# Designing a minibinder against a Bacteroides DUF1893 protein

The target is a DUF1893 domain-containing protein from Bacteroides, and the sequence used may be just one domain of it.

Target sequence: MYQADSAFMKGAAIADKVIGKGAAALMVLGGFKTVYADIISTPALALLCEAGIETTFAQEVPHIINRDKTGWCPLETACMELNTVEEMYPVIQNFISRIRAK

The site includes a target strand running from Ala13 to Asp16, a largely nonpolar surface around Phe8, Met9, Leu26, Met27 and Phe32, and a loop carrying Asn66, Arg67 and Asp68. The binder has 65 residues.

Starting binder: GKLRYLKFFDENGNFLFYAVIDEEDGEYFLLDKNKERIVEYPSDDKEIAEGAFEFIKLLMGSPYH

Structure prediction before any mutation:
Amino acid sequence: MYQADSAFMKGAAIADKVIGKGAAALMVLGGFKTVYADIISTPALALLCEAGIETTFAQEVPHIINRDKTGWCPLETACMELNTVEEMYPVIQNFISRIRAK
Amino acid sequence: GKLRYLKFFDENGNFLFYAVIDEEDGEYFLLDKNKERIVEYPSDDKEIAEGAFEFIKLLMGSPYH
């Protein structure tokens, strides 16, 4: 049920103002080809680059501060201590499960 | 509340739409290139639009309870 087609954005591109590692992991799993950011964190950039995703940004920062005010607190919080897509995959799959169980 | 804009592009680099997210309540909607609300989406782009909705829901964490 959950991953008949894991690359649900297959080849698309996205621009987002602030990208942290949780969002970057979603972008990897979604299959985005290209990502544009105003601000990207070092861990997020590493995830995108390791996945071969073409990434453009205006500013790189060591980490994203004040995430609980951006509206993606649960995923970013769950991934706070994680550093690779492999580590984050079970956490993200849990979120995918809950969304798709409707 | 605070509004967040995402821009989506197809695999050829063509602009598709904006997604506008109200970060306080998790409501979202799509805007065209002129920033007007999209009422109908062409069937040729429907699959990628549905993917974008999926991505937005995952990004917002599961706004449904």

All structures and binding effects here are model predictions, and experiments might show something different.

At the start, the binder's first strand pairs with the target strand, and its helix lies across the nonpolar surface. Each variant is built on the running best and compared with it. Residues belong to the binder unless identified as the target's.

## The helix and the paired strand

The first variant is Gly51Lys/Phe55Ile/Gly61Ser. Phe55 sits mid-helix against target Phe8, Ile14, Leu26, Met27 and Phe32, while Gly51 grazes target Phe8 and Met9, and Gly61 grazes target Phe95. Computed binding goes down sharply. The model cannot place this binder reliably, so there are no new contacts to read. Isoleucine may be too short to replace the ring, though either new side chain at the glycines could also interfere.

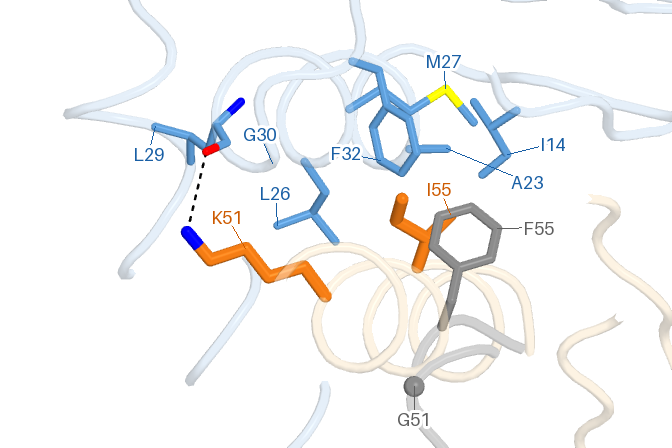
Phe55Ile and Gly51Lys near target Ile14, Leu26, Met27 and Phe32, with old side chains gray, new ones orange and target residues blue. Dashes in these pictures mark polar contacts in a single prediction; some don't hold up in repeat predictions, and the text doesn't count them.

Arg4Ile/Ala52Ser/Phe55Met/Leu59Ile changes both strand and helix. Arg4 forms a salt bridge with target Asp16 and a hydrogen bond to the backbone of target Val18. Ala52 touches target Met9, and Leu59, a turn beyond Phe55, meets target Ala23 and Leu26. The result is a large predicted loss. No dependable arrangement emerges, perhaps because a charge pair and the central ring disappear together.

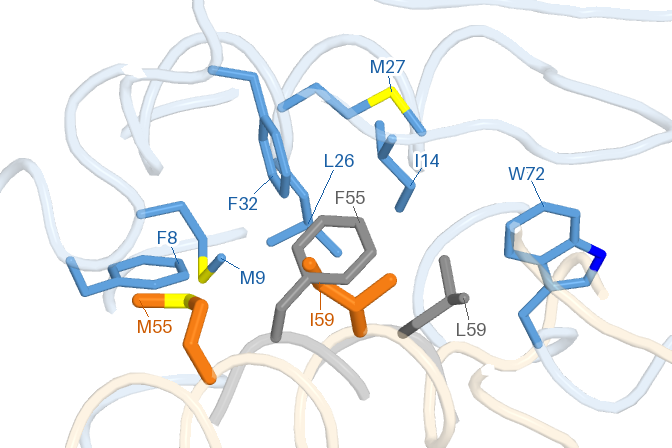
Phe55Met and Leu59Ile, overlaid on the earlier pose, near target Phe8, Ile14, Leu26 and Phe32.

In Leu6Phe/Phe9Tyr/Leu58Gln, the strand residues Leu6 and Phe9 start out against target Asp16 and target Ala13 and Tyr36, respectively. Leu58, on the helix, lies among target Phe8, Leu26, Phe95, Ile96 and Ile99. By the model, this variant is far less likely to bind. The binder shifts, and although the strand positions keep their partners, Gln58 retains only target Leu26 and Ile96. A polar amide probably suits this greasy patch poorly.

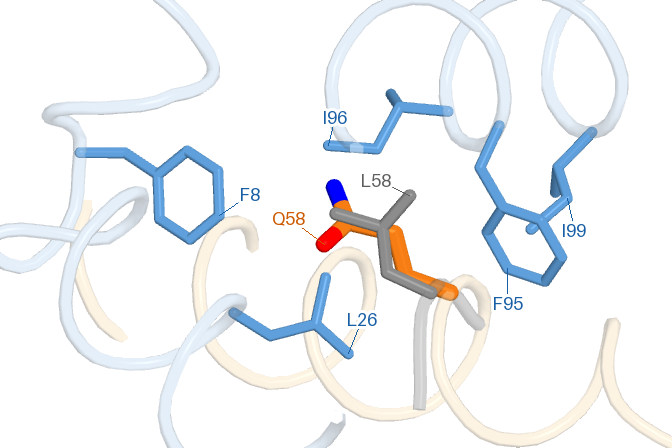
Leu58Gln among target Phe8, Leu26, Phe95, Ile96 and Ile99.

Leu6Glu/Lys7Leu/Phe55Met/Met60Phe again alters Leu6 and the central Phe55. Lys7 pairs its backbone with target Ala15, and Met60 has no lasting partner. The set is predicted to be severely damaging. The binder's placement becomes uncertain. Glu6 would bring a negative charge beside target Asp16, a plausible penalty on top of losing the ring.

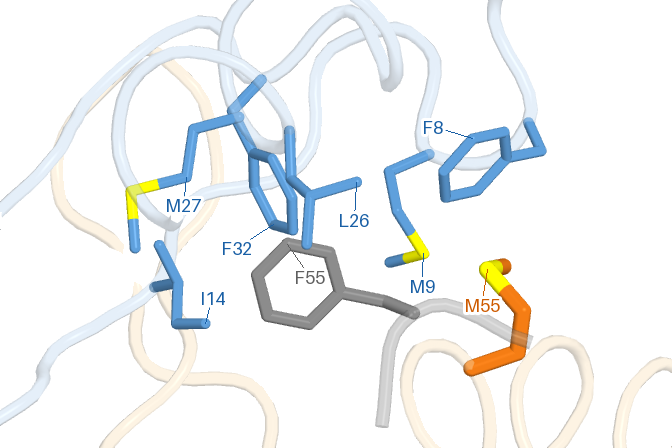
Phe55Met, overlaid on the earlier pose, near target Phe8, Met9, Leu26 and Phe32.

## The loops and the rim of the site

Glu23Tyr/Ser62Ile replaces two loop residues that only brush the target, Glu23 at target Lys69 and Ser62 at target Ile99. Computed binding goes up, and this becomes the running best. The binder repositions so that Ile62, just past the helix, nestles against target Gly22, Ala23 and Leu75, while Leu58 leaves target Ile99. Tyr23 finds no consistent partner, so added nonpolar burial at position 62 is the likelier explanation.

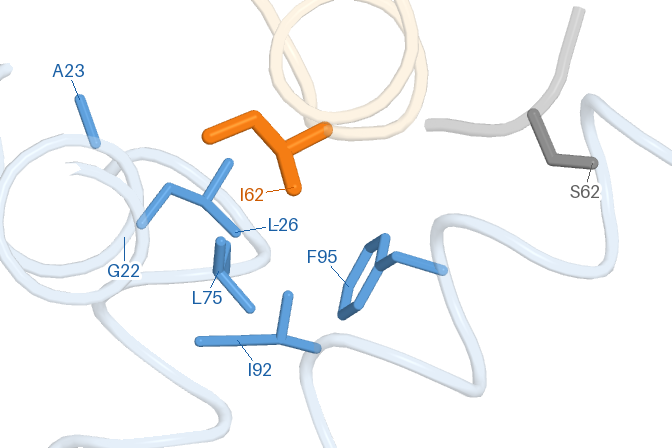
Ser62Ile, with the old binder overlaid on the new pose, near target Gly22, Ala23 and Leu75.

Next comes Lys2Phe/Ile48Tyr. Lys2, near the amino terminus, skims target Arg67, and Ile48, early in the helix, rests on target Met9. The pair is predicted to be tolerated, with no clear gain, and is not kept. Phe2 lies against target Arg67 and Tyr48 moves to target Ala12, suggesting that these rim positions can trade contacts at little cost.

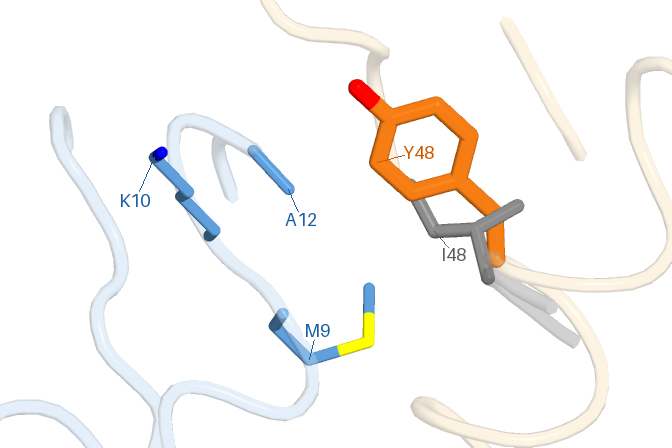
Ile48Tyr near target Met9, Lys10 and Ala12.

Lys7Asn/Glu11Asp/Leu59Ile/Ile62Leu alters the residue paired with target Ala15, a loop contact with target Gly11, a helix contact with target Ala23, and the new contact with target Gly22, Ala23 and Leu75. Computed binding stays about level, and the running best stands. Asn7 preserves the backbone hydrogen bond, which needs no particular side chain. Asp11 and Ile59 touch only lightly, while Leu62 meets target Ala23, Leu26 and Leu75, so small gains and losses may cancel.

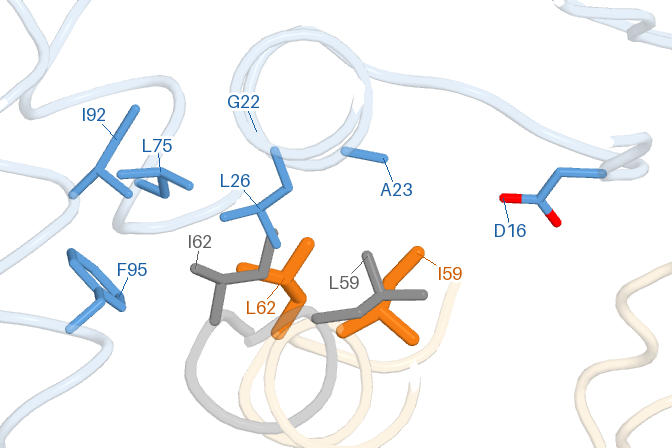
Ile62Leu and Leu59Ile near target Gly22, Ala23, Leu26 and Leu75.

Leu3Tyr/Lys7Val/Ile48Tyr/His65Asn spans the chain. Leu3 makes no regular target contact, Lys7 pairs with target Ala15, Ile48 touches target Met9, and the terminal His65 rests on target Val18 and Ile64. The outcome is a predicted gain, and all four substitutions are carried forward. Val7 adds side-chain contact with target Ala15, Tyr48 meets target Ala12, Asn65 meets target Asn66, and Tyr3 stays uninvolved. Valine's preference for strands may help, but no substitution is isolated here.

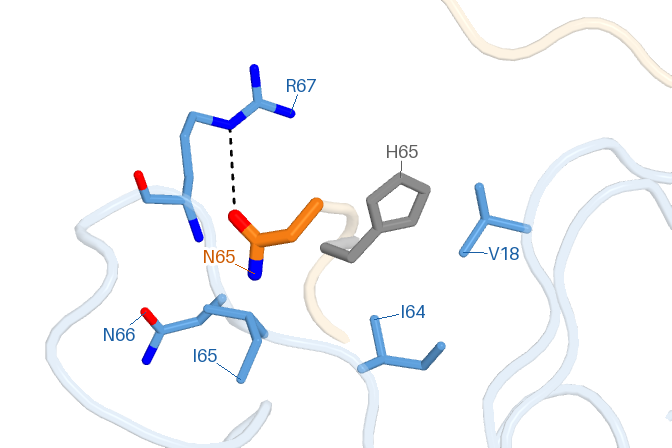
His65Asn near target Val18, Ile64 and Asn66.

## The helix face and the tail

In Phe29Tyr/Gly61Ala, Phe29 lies on the third strand without a regular target partner, and Gly61 ends the helix close to target Phe95 and Ile99. The pair is predicted to destabilize the complex greatly. Ala61 reaches target Ile96, but the binder shifts, and Arg4 loses its hydrogen bond to target Val18. Tyr29 makes no lasting contact, and the contacts do not reveal which substitution causes the movement.

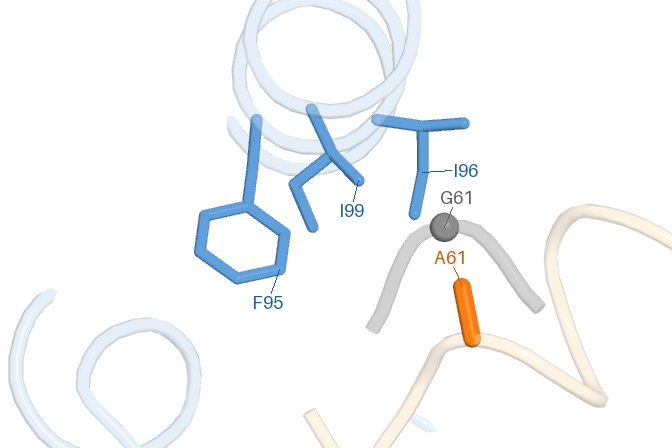
Gly61Ala near target Phe95, Ile96 and Ile99.

Ala52Arg/Ile62Arg places arginines where Ala52 grazes target Met9 and where Ile62 sits against target Gly22, Leu75 and Phe95. Computed binding falls steeply. Arg62 gains a salt bridge with target Asp16, and Arg52 presses on target Phe8 and Met9, but the binder moves and Phe55 loses target Ile14. A new charge pair apparently cannot make up for disturbed nonpolar packing.

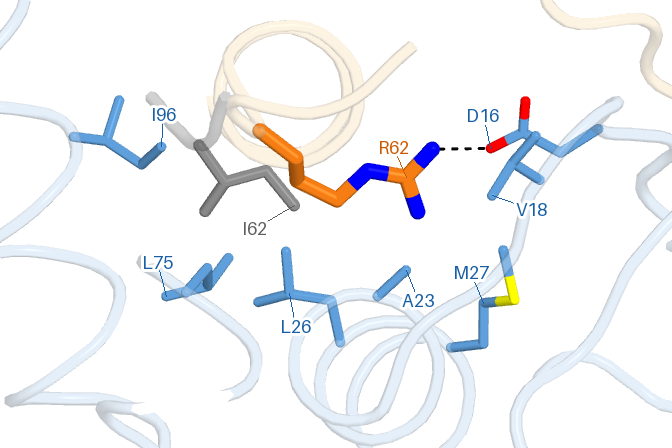
Ile62Arg near target Asp16, Ala23 and Leu75.

Ala52Tyr/Ile62Leu/Tyr64Leu changes those same two positions along with Tyr64, whose backbone hydrogen bonds to target Arg67. The model finds this variant much less likely to bind. Tyr52 contacts target Met9 and Ala12, Leu64 loses the hydrogen bond, and Arg4 lets go of target Val18. Leu62 has the same partners as in its earlier, tolerated variant, so suspicion falls on bulk at 52 or the missing tyrosine at 64.

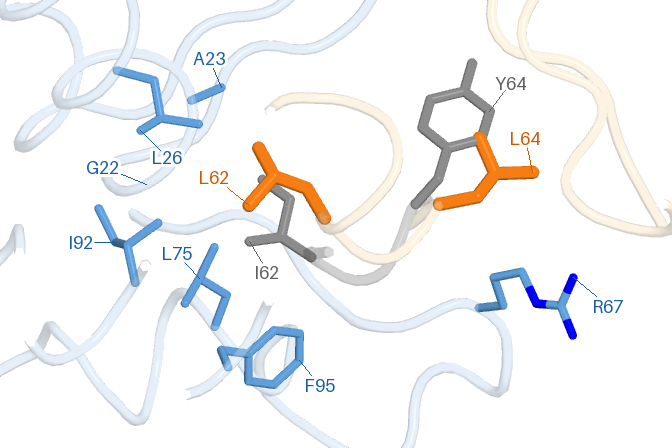
Ile62Leu and Tyr64Leu near target Ala23, Leu26, Arg67 and Leu75.

Phe9Asp/Glu11Ile/Phe55Met involves Phe9, which pairs with and covers target Ala13, Glu11 beside target Gly11, and Phe55 in its nonpolar hollow. Computed binding goes down. Asp9 keeps only the backbone hydrogen bond, Ile11 turns to target Lys10, and Met55 holds target Phe8, Leu26 and Phe32 but misses Ile14 and Met27. A flexible methionine seems to fill the hollow less completely than a broad ring.

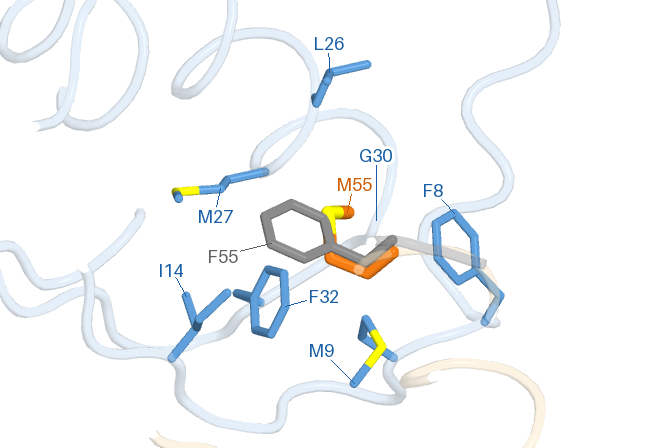
Phe55Met among target Phe8, Ile14, Leu26, Met27 and Phe32.

Phe8Ile/Tyr48Met/Leu58Tyr/Leu59Tyr reshapes the nonpolar face. Binder Phe8 touches target Met9, Ile14 and Phe32, and Tyr48 touches target Ala12. Both leucines meet target Leu26, with Leu58 also reaching target Phe8 and Ile96, and Leu59 target Ala23. These substitutions are predicted to be damaging. Ile8 gives up target Met9, which Met48 picks up. Tyr58 extends to target Gln93 and Tyr59 hydrogen bonds to target Asp16, yet Glu54 loses its salt bridge with target Arg100. The larger rings may push their neighbors out of position.

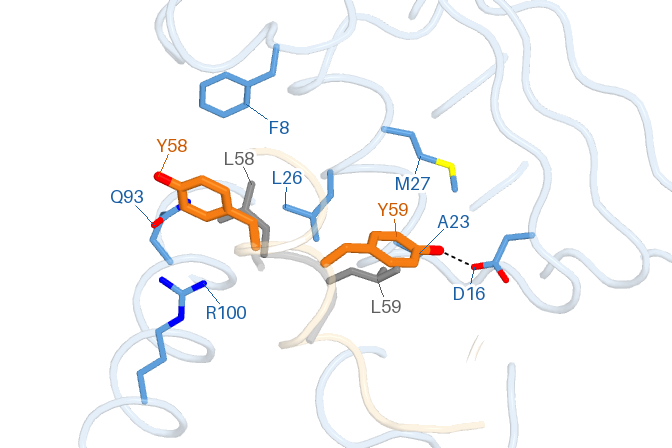
Leu58Tyr and Leu59Tyr near target Phe8, Asp16, Leu26 and Gln93.

With Glu11Gln/Ala52Leu/Asn65Ser, the affected contacts are Glu11 with target Gly11, Ala52 lightly with target Met9, and Asn65 with target Asn66. A large predicted loss follows. Gln11 keeps its partner, Ser65 disengages, and Leu52 wedges against target Phe8 and Met9 as Arg4 loses its hydrogen bond. Every replacement of Ala52 has accompanied a large loss, which suggests limited room there, although none was tested alone.

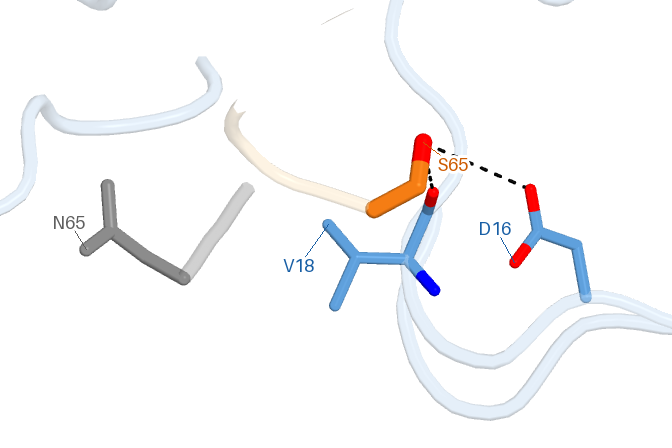
Asn65Ser, with the old binder overlaid on the new pose, near target Asp16 and Val18.

## The strand and the end of the helix

Tyr5Phe/Asp10Ser/Met60Phe/Pro63Val alters lightly engaged positions. Tyr5 skims target Ala15 and Asp16, Asp10 skims target Gly11 to Ala13, Met60 has no regular partner, and Pro63 rests on target Pro74. The combination is predicted to be strongly destabilizing. The model settles on no trustworthy complex, and the old contacts explain little. Proline's rigidity may hold the tail in shape, or the other residues may support the binder's own fold.

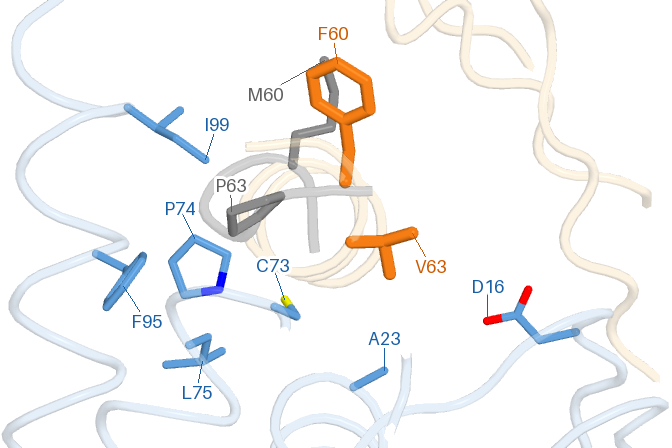
Pro63Val and Met60Phe, overlaid on the earlier pose, near target Cys73, Pro74 and Leu75.

In Asp45Ile/Gly61Ala/Ile62Leu, Asp45 is a loop residue without steady target contact, Gly61 lies near target Phe95 and Ile99, and Ile62 meets target Gly22, Leu75 and Phe95. The set is predicted to be advantageous and becomes the running best. Leu62 fits against target Gly22, Leu26 and Leu75, and its backbone hydrogen bonds to target Arg67. Tyr23 now reaches target Arg67 and Tyr64 target Asn66, while Ala61 only brushes target Phe95 and Ile45 stays uninvolved. Ala61 and Leu62 have each appeared in losing variants, so any benefit probably depends on context, perhaps a better-seated tail.

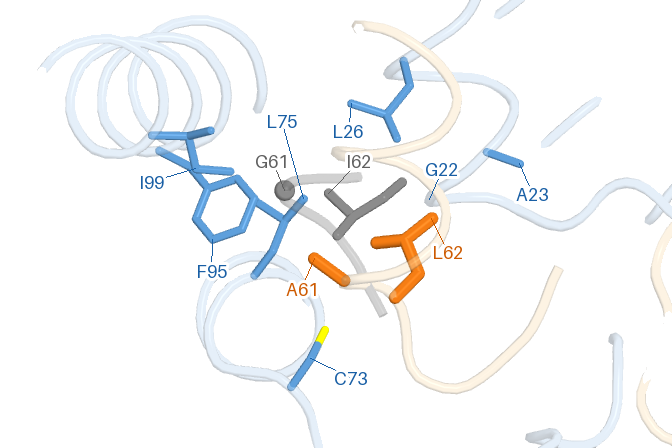
Ile62Leu and Gly61Ala near target Gly22, Leu26, Leu75 and Phe95.

Phe8Tyr/Phe9Ile changes neighbors on the strand, where binder Phe8 contacts target Met9, Ile14 and Phe32, and Phe9 pairs with target Ala13. By the model, this variant is less likely to bind, and it is set aside. Both positions keep their partners, but Glu11 leaves target Gly11, and Tyr23 and Leu62 lose their links to target Arg67. A hydroxyl in a nonpolar pocket could be costly, though the local contacts do not explain the result.

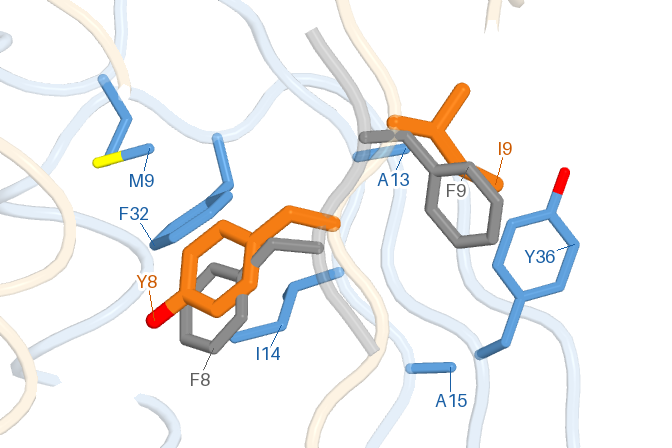
Phe8Tyr and Phe9Ile near target Met9, Ala13, Ile14 and Phe32.

## The whole interface

The overall best is the Asp45Ile/Gly61Ala/Ile62Leu variant. Relative to the start it carries Leu3Tyr/Lys7Val/Glu23Tyr/Asp45Ile/Ile48Tyr/Gly61Ala/Ser62Leu/His65Asn. The model places it confidently and finds it far more likely to bind than the starting design.

Final binder: GKYRYLVFFDENGNFLFYAVIDYEDGEYFLLDKNKERIVEYPSDIKEYAEGAFEFIKLLMALPYN

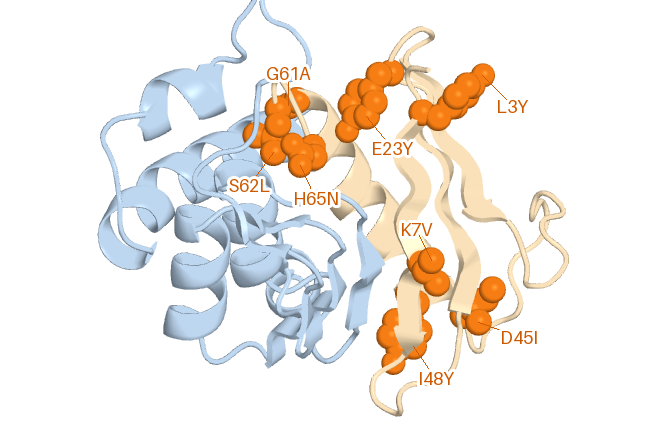
The final complex, with the target pale blue, the binder pale orange and side chains that differ from the start as orange spheres.

The predictions favor a strand whose backbone pairs with target Ala13 and Ala15, through Phe9 and Val7, with binder Phe8 reaching into the nonpolar surface. On the helix, they favor phenylalanine at 55 and leucines at 58 and 59, clustered around target Leu26. Salt bridges flank this core, from Arg4 to target Asp16 and from Glu54 to target Arg100.

Beyond the helix, they favor a branched nonpolar side chain at 62, against target Gly22 and Leu75. The tail then follows the target's surface, with Pro63 hydrogen bonding through its backbone to target Asp68, and Tyr64 and Asn65 to the backbone of target Lys21 and Val18.

Since substitutions always came in groups, the warnings are inferences. The predictions disfavor replacing Phe55, enlarging Ala52, putting polar or charged side chains at 58 or 62, and placing an acid beside target Asp16. Extra contacts seem to help only when the strand pairing and the nonpolar core stay in place.